A helical minibinder against an Actinomycetes zinc finger protein

The surface covered by the binder, on a zinc finger protein from Actinomycetes, had three parts: a loop rich in aromatic residues and proline, a patch of strands with nonpolar side chains and an arginine, and a helical stretch carrying both kinds of charge. The binder was a helical protein of 78 residues.

Target sequence: MADSRAPSHPQRWRKVSTWETVQVEDRRMCASCRTVVRSYTYRFHPADSPFYERCVWLSWCSGCRVYTGAMVNVPRDQVLPDALASLRPEERERLKASEIRLVEYLSSRPEDT

Starting binder sequence: MSEKERRILFMMIEYLRYDLDFDEDEIEELRRNLSGGNLRSLAEFLAVLSKMGFKLDEEQIREIAEEFEYYKRRYLGN

Backbone model:
Amino acid sequence: MADSRAPSHPQRWRKVSTWETVQVEDRRMCASCRTVVRSYTYRFHPADSPFYERCVWLSWCSGCRVYTGAMVNVPRDQVLPDALASLRPEERERLKASEIRLVEYLSSRPEDT
Amino acid sequence: MSEKERRILFMMIEYLRYDLDFDEDEIEELRRNLSGGNLRSLAEFLAVLSKMGFKLDEEQIREIAEEFEYYKRRYLGN
């Protein structure tokens, strides 16, 4: 008798160093659950900062609910999409202060937003 | 803590989070240890980290110092 009810507690995002992915055509997929692995890269230094090229890269699998993050270098002239552009400043700050809230928000959005 | 000091702290937290792999519990503990005070001194910031039990090597201290002093000058004017 399988228990078909939802878990009694929310599934939690788990931060990991790496996990196995596979490239299928033009998509990166989680090796375990075959969910498309998504990523988001954002700038947080001011444009005139000597540190401007240091950005945060987040990547996650919504199926396994795992994510990782890293500091990456993005050339100054590369435009990065801002997935938070439509949010009020207070909500942006709230999401950026918490990795899990940011990943949960991004995961809940359509991939092509 | 002033809005400008919070901006400095945000930059330091991103360094701690992604270059030193601090987790959310460690970040929240840092925020608690800094609440009610101000963030005008690199020495105070490093003292809090030391009090929390983090051991930083000389290169990590140098990197933190470079970024902290840049943003202190930028946001606080000295």
């Amino acid at each position: 008798m399988a228990d078909s009810r939802a878990p009694s507690h929310p599934q939690r995002w788990r931060k990991v160093s790496t996990w196995e992915t596979v490239q299928v055509e033009d998509r990166r997929m989680c090796a375990s659950c075959r969910t498309v692995v998504r990523s988001y890269t954002y700038r947080f230094h001011p444009a005139d900062s000597p540190f401007y090229e240091r950005c945060v890269w987040l990547s996650w699998c919504s199926g396994c609910r795992v994510y990782t993050g890293a500091m990456v270098n993005v050339p100054r002239d590369q435009v990065l999409p801002d997935a938070l552009a439509s949010l009020r400043p207070e909500e942006r700050e709230r999401l950026k202060a918490s990795e899990i809230r940011l990943v949960e928000y991004l995961s809940s959005r359509p991939e092509d937003t | 803590m002033s809005e400008k000091e919070r901006r400095i702290l945000f930059m330091m937290i991103e360094y701690l989070r992604y270059d030193l792999d601090f987790d959310e519990d460690e970040i929240e503990e840092l925020r608690r240890n800094l609440s009610g005070g101000n963030l005008r001194s690199l020495a105070e910031f490093l003292a809090v980290l030391s009090k929390m039990g983090f051991k930083l090597d000389e290169e990590q201290i140098r990197e933190i110092a470079e970024e902290f002093e840049y943003y202190k000058r930028r946001y606080l004017g000295n």

The binder's first helix lay across target F44 and H45, the strands from R54 to M71, and the helical residues A97 and E99. Its fourth helix followed the target loop from H45 to F51. Every structure and binding outcome described here came from computation, with nothing measured. Each design was compared with the working design, the best one up to that point, and all mutations were in the binder.

1. The first design carried E14H/E24D. Binder E14, in the first helix, had rested against target F44, while E24, in the second, lay near the like charge of target E99. The pair was predicted to be advantageous and became the working design. H14 kept the F44 contact and added hydrogen bonds to target Y42 and the K96 backbone, and binder F10 reached target A97. D24 remained near E99. The new bonds may have helped, although the two mutations were not tested separately.

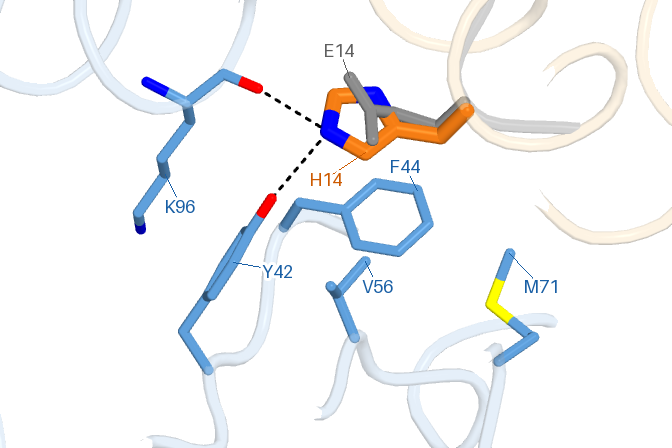
E14H beside target Y42, F44, V56, M71 and K96, with the old side chain gray, the new one orange and target residues blue. Each close-up shows one of several predicted models, with close polar atoms joined by dashes; the text counts only contacts that most of the models share.

2. In Y15I/R74W, the first mutation replaced a tyrosine that only grazed target R54 and M71. The second replaced a fourth-helix arginine that lay against target P46 and formed a salt bridge with D48. The calculation strongly disfavored the design. W74 touched target P46, D48 and S49 but offered the aspartate no positive charge, and binder E66 and E67 left target F51. Loss of the charge pair and a disturbed fit along the loop were the likely causes.

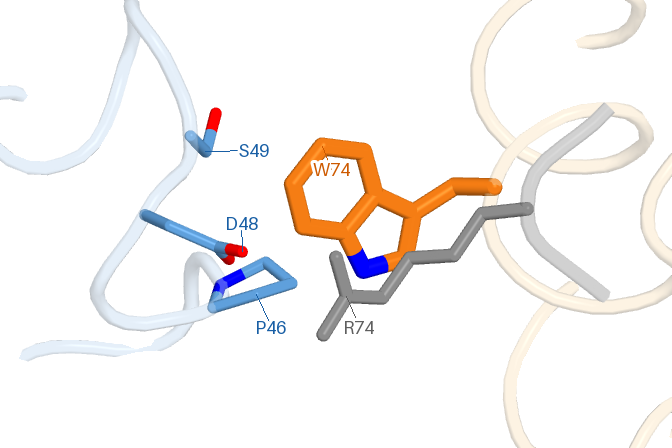
R74W with target P46, D48 and S49.

3. S2T/R74W combined the same replacement of the arginine facing target D48 with a mutation at a loop serine that had no lasting target contact. A large predicted loss followed. W74 spread over target P46 and D48 to P50, while the F51 contacts of binder E66 and E67 disappeared, as did the salt bridge from binder D19 to target R54. T2 stayed clear of the target, so suspicion fell on the tryptophan.

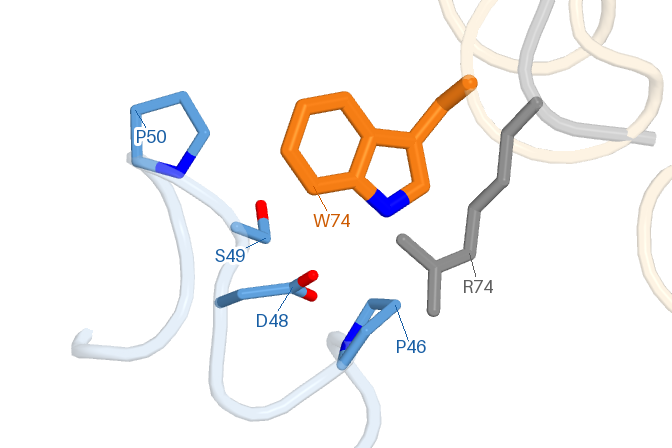
R74W with target P46, D48, S49 and P50.

4. M11A/D21G shortened a first-helix methionine that lay against target F44 and removed a loop aspartate with no steady partner on the target. This was predicted to be damaging. A11 only brushed F44, and a new salt bridge from binder E67 to target R54 did not compensate. A methyl group probably covered the aromatic ring too poorly, though glycine could also have loosened the binder's loop.

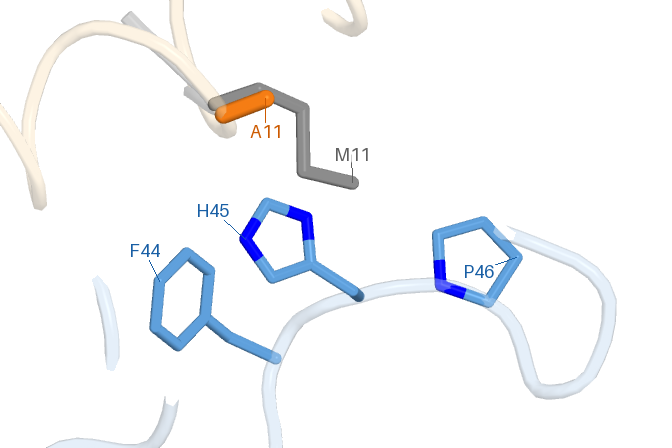
M11A with target F44, H45 and P46.

5. D19Q/R74W altered the binder's partners for two target charges, R54 on a strand and D48 in the loop. The result was a large predicted loss. Q19 made only a glancing contact with target M71, and W74 lay along target D48 to P50. Binder E67 took up R54 but, together with E66, left target F51. Neutral side chains apparently made poor substitutes for the original charge pairs.

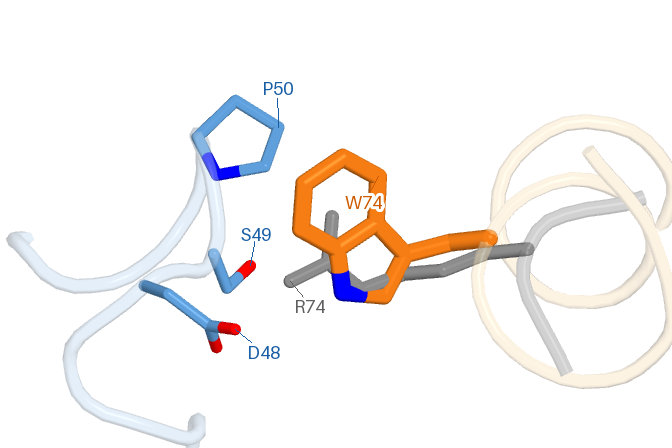
R74W with target D48, S49 and P50, the old binder laid onto the new pose.

6. M11A/R74W changed both the methionine on target F44 and the arginine at target P46 and D48. The calculation disfavored it. A11 scarcely reached target F44 and H45, and W74 moved to target P50 and F51, which suggested a weakened hold on both ends of the loop. The contacts did not explain why this loss was smaller than in the earlier R74W designs.

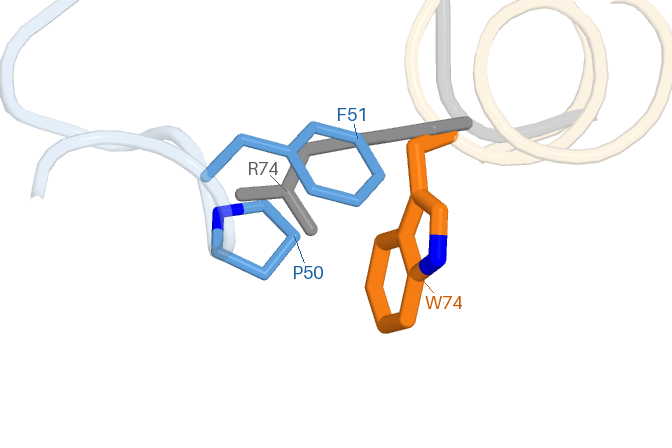
R74W with target P50 and F51, the old binder laid onto the new pose.

7. H14I/Y15I changed neighbors in the first helix. H14 had touched target F44 and hydrogen-bonded to Y42 and the K96 backbone, whereas Y15 had skimmed target R54 and M71. The design brought a predicted gain and became the working design, with D24 retained. Both isoleucines settled against F44, which binder F10 no longer touched, and binder E67 formed a salt bridge with R54. Nonpolar cover for the phenyl ring may have outweighed the lost hydrogen bonds, but neither isoleucine could be credited alone.

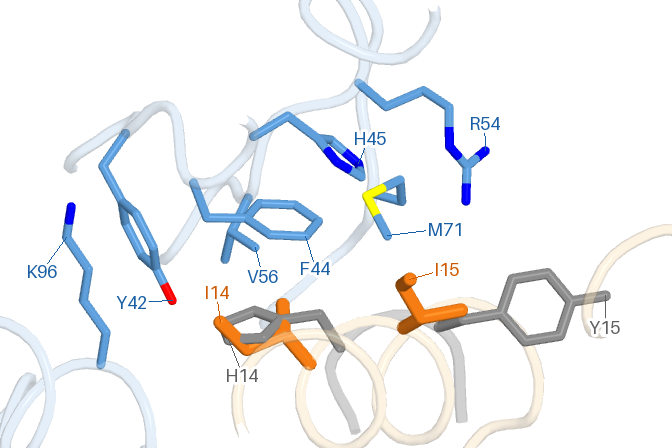
H14I/Y15I with target Y42, F44, H45, R54, V56, M71 and K96.

8. I15Y/R74Y put tyrosine in place of an isoleucine on target F44 and the arginine paired with target D48. It was predicted to be severely damaging. Y74 kept target P46 and hydrogen-bonded to D48, but Y15 found no stable contact, and binder R7 and F10 lost their hold on target E93. A neutral hydrogen bond was probably worth less than the salt bridge, and reduced cover of F44 may have added to the cost.

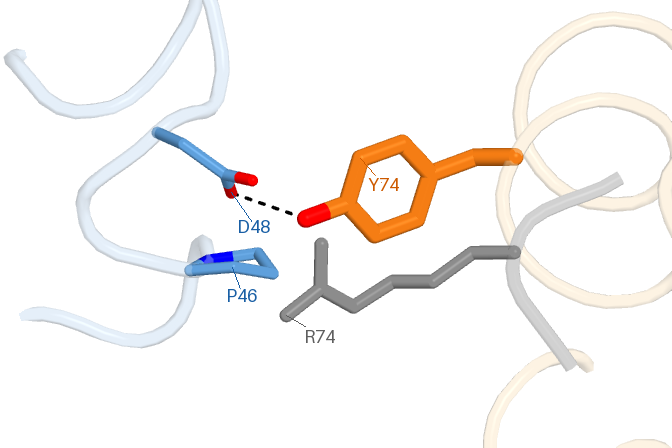
R74Y with target P46 and D48.

9. In the working design, binder F10 lay against target E93, K96 and A97, and E67 touched target F51 while pairing with R54. F10Y/E67I changed both, for a predicted loss. Y10 made only faint contact with target F44 and K96, and the salt bridge from binder R7 to E93 was lost. I67 kept F51 but could not pair with R54. Either a poorly accommodated hydroxyl or the missing charge could have been responsible.

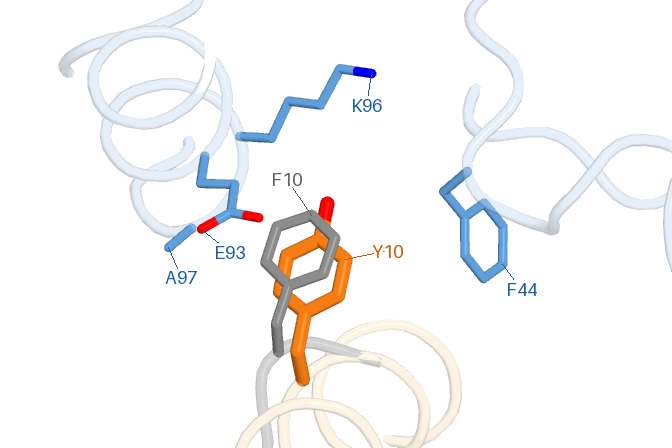
F10Y with target F44, E93, K96 and A97.

10. F10L/E66Q replaced the same phenylalanine on the target's helical stretch and a fourth-helix glutamate that leaned on target F51. This combination was disfavored by the calculation. L10 retained target E93 and A97 but not K96, Q66 hardly touched F51, and binder Y71 lost its hydrogen bond to target S49. Leucine may have been too small to span the helical surface, although the loop contacts had thinned as well.

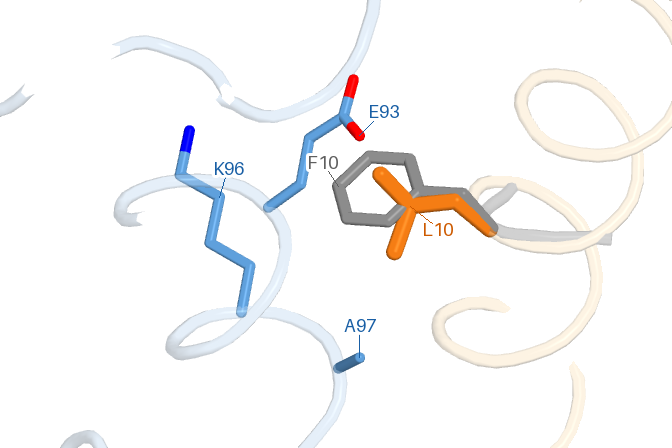
F10L with target E93, K96 and A97.

11. E67Q/R74W removed two fourth-helix charges, the glutamate at target F51 and R54 and the arginine at target P46 and D48. The predicted loss was large. Q67 lost steady contact with the target, W74 touched only P46, and the salt bridge from binder R17 to target E99 also disappeared. The helix had presumably relied on its charged side chains to hold its place.

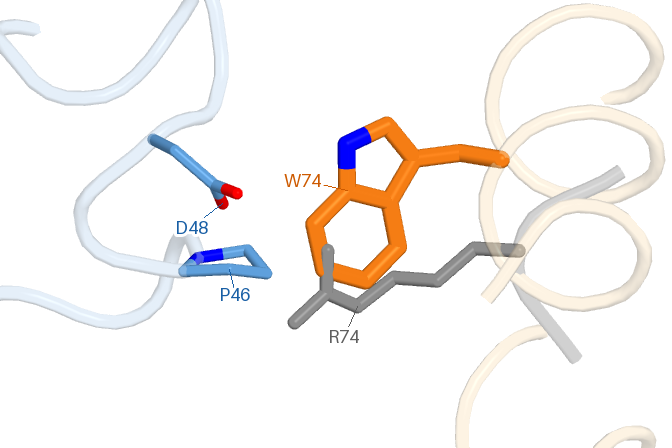
R74W with target P46 and D48.

12. I15L/E67D exchanged the isoleucine on target F44 for its isomer and shortened the glutamate at target F51 and R54 by one methylene. The pair was predicted to be strongly damaging. L15 touched both target F44 and H45, but D67 was barely within reach of F51 and no longer paired with R54. Binder R7 also lost target E93. Position 67 appeared to need length as well as charge, although a cost from leucine could not be excluded.

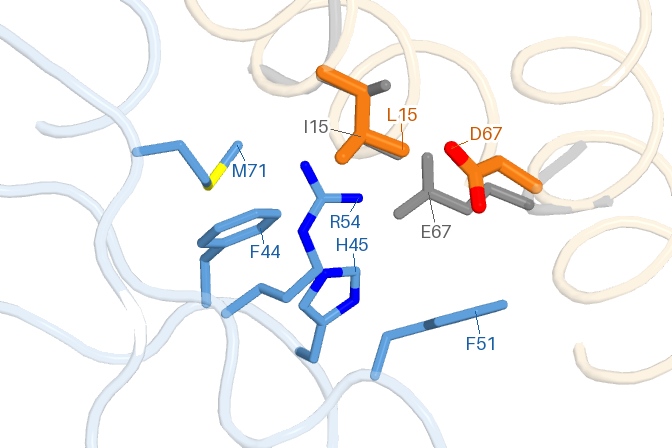
I15L/E67D with target F44, H45, F51, R54 and M71.

13. M11A/D19I replaced the methionine that now rested on both target F44 and H45, along with the aspartate paired with target R54. The calculation went against it. A11 only grazed F44 and I19 made no lasting contact, while binder I15 extended to H45. The design had given up both nonpolar cover and a charge pair, and either could account for the result.

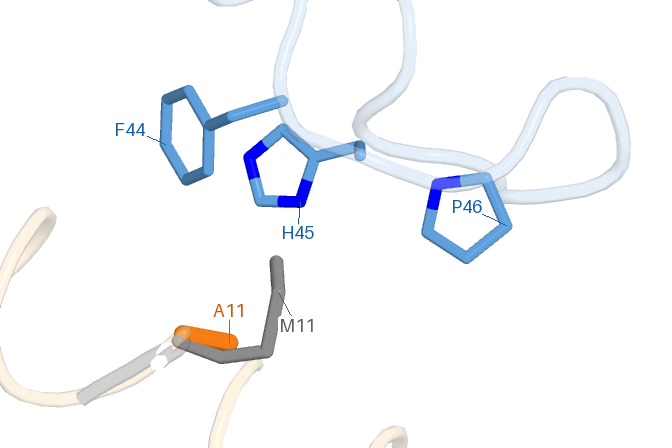
M11A with target F44, H45 and P46.

14. I14V/R17E trimmed an isoleucine on target F44 and reversed the charge of a first-helix arginine. That arginine had formed a salt bridge with target E99 and a hydrogen bond to the A97 backbone. A large predicted loss resulted. V14 still touched F44, but E17 put a negative charge beside E99, and binder Y18 lost its hydrogen bond to that residue. Repulsion was the likeliest cause, and new polar contacts with target K15 did not offset the loss.

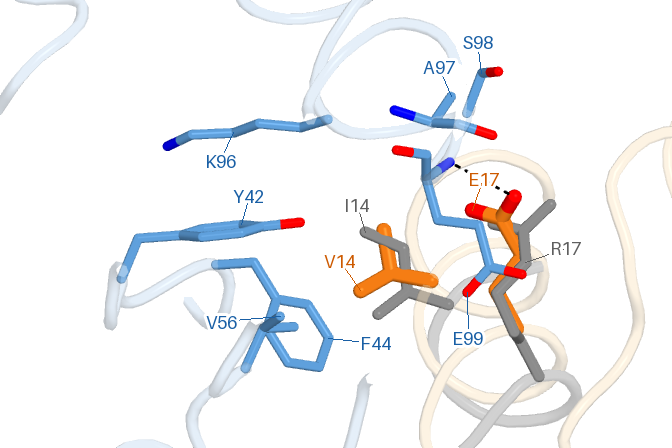
I14V/R17E with target Y42, F44, V56, K96, A97, S98 and E99.

15. Y70F/R74I removed the hydroxyl from a tyrosine lying along target S49, P50 and F51, and replaced the arginine at target P46 and D48. The design was strongly disfavored by the calculation. F70 preserved the tyrosine's contacts, whereas I74 left P46 and only skimmed D48. The short, uncharged isoleucine was therefore the more probable culprit, in keeping with the other replacements of R74.

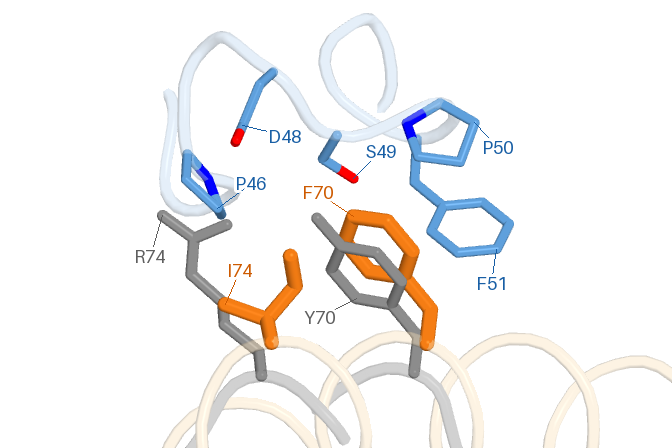
Y70F/R74I with target P46, D48, S49, P50 and F51.

16. I14H/D19Q returned histidine to a position touching target F44 and neutralized the aspartate paired with target R54. It was predicted to be damaging. H14 recovered its hydrogen bonds to target Y42 and the K96 backbone, but binder I15 left F44 and Q19 had no steady partner. Binder E66 paired with R54 instead. The recovered bonds apparently did not repay the loss of nonpolar cover and of the aspartate.

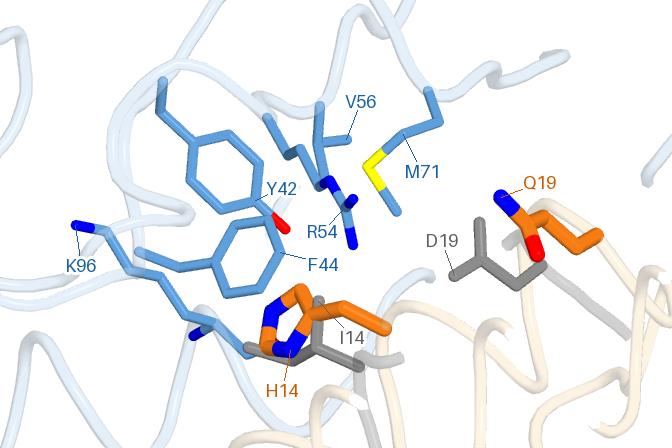
I14H/D19Q with target Y42, F44, R54, V56, M71 and K96.

17. R17L/Y75M replaced the arginine that engaged target A97 and E99 and a fourth-helix tyrosine at the fringe of target P46. The outcome was a large predicted loss. The binder could not be placed reliably on the target, so new contacts could not be assigned. Leucine could supply neither the arginine's salt bridge nor its side-chain hydrogen bond, which was a plausible explanation, though Y75M may have contributed.

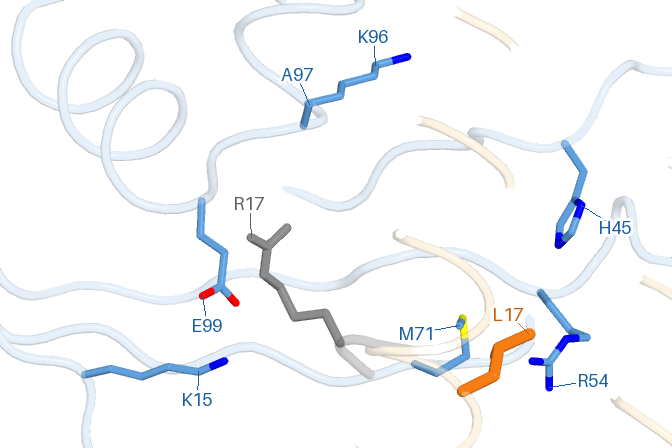
R17L with target K15, H45, R54, M71, K96, A97 and E99, the variant laid onto the earlier design's pose.

18. D19W/E66Y placed aromatic rings where an aspartate had paired with target R54 and a glutamate had touched target F51. The calculation disfavored this by a wide margin. W19 lay against target R54 and M71, and Y66 kept F51, but binder I15 left target F44 and R7 lost target E93. The rings probably failed to replace the charge pair, and their bulk may have shifted the first helix.

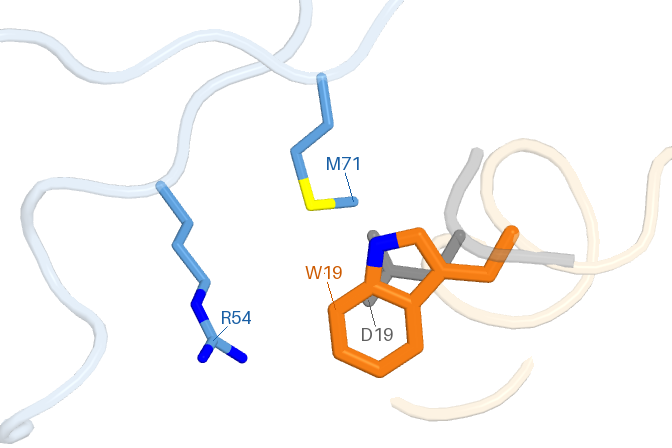
D19W with target R54 and M71.

The best design overall was design 7, which differed from the start by E14I/Y15I/E24D. It represented a large predicted gain over the starting binder, and its interface was modelled with confidence.

Final binder sequence: MSEKERRILFMMIIILRYDLDFDDDEIEELRRNLSGGNLRSLAEFLAVLSKMGFKLDEEQIREIAEEFEYYKRRYLGN

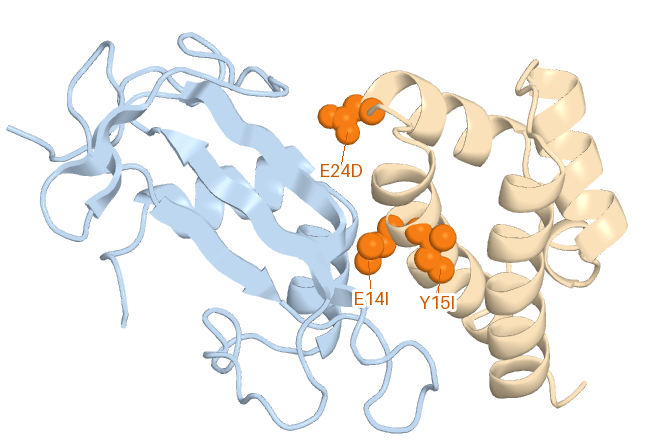
The final complex, with the target pale blue, the binder pale orange and the side chains that differ from the start as orange spheres.

For this target, the predictions favored nonpolar cover of F44 by binder M11, I14 and I15, with F10 spanning target E93, K96 and A97. Around these lay complementary charges: binder R74 for target D48, R17 for E99, R7 for E93, and D19 and the long side chain of E67 for R54. Binder Y18 covered the target's strands, while E66, Y70 and Y71 followed its loop. R7, Y18 and Y71 were never varied, so their roles rested on modelled contacts alone.

The predictions disfavored uncharged residues at binder positions 19 and 74, an acidic or nonpolar residue at 17, and a shorter or neutral one at 67. They also went against alanine at 11 and tyrosine or leucine at 10. Because mutations always came in pairs, these preferences were inferences, best supported at position 74, where every replacement accompanied a predicted loss.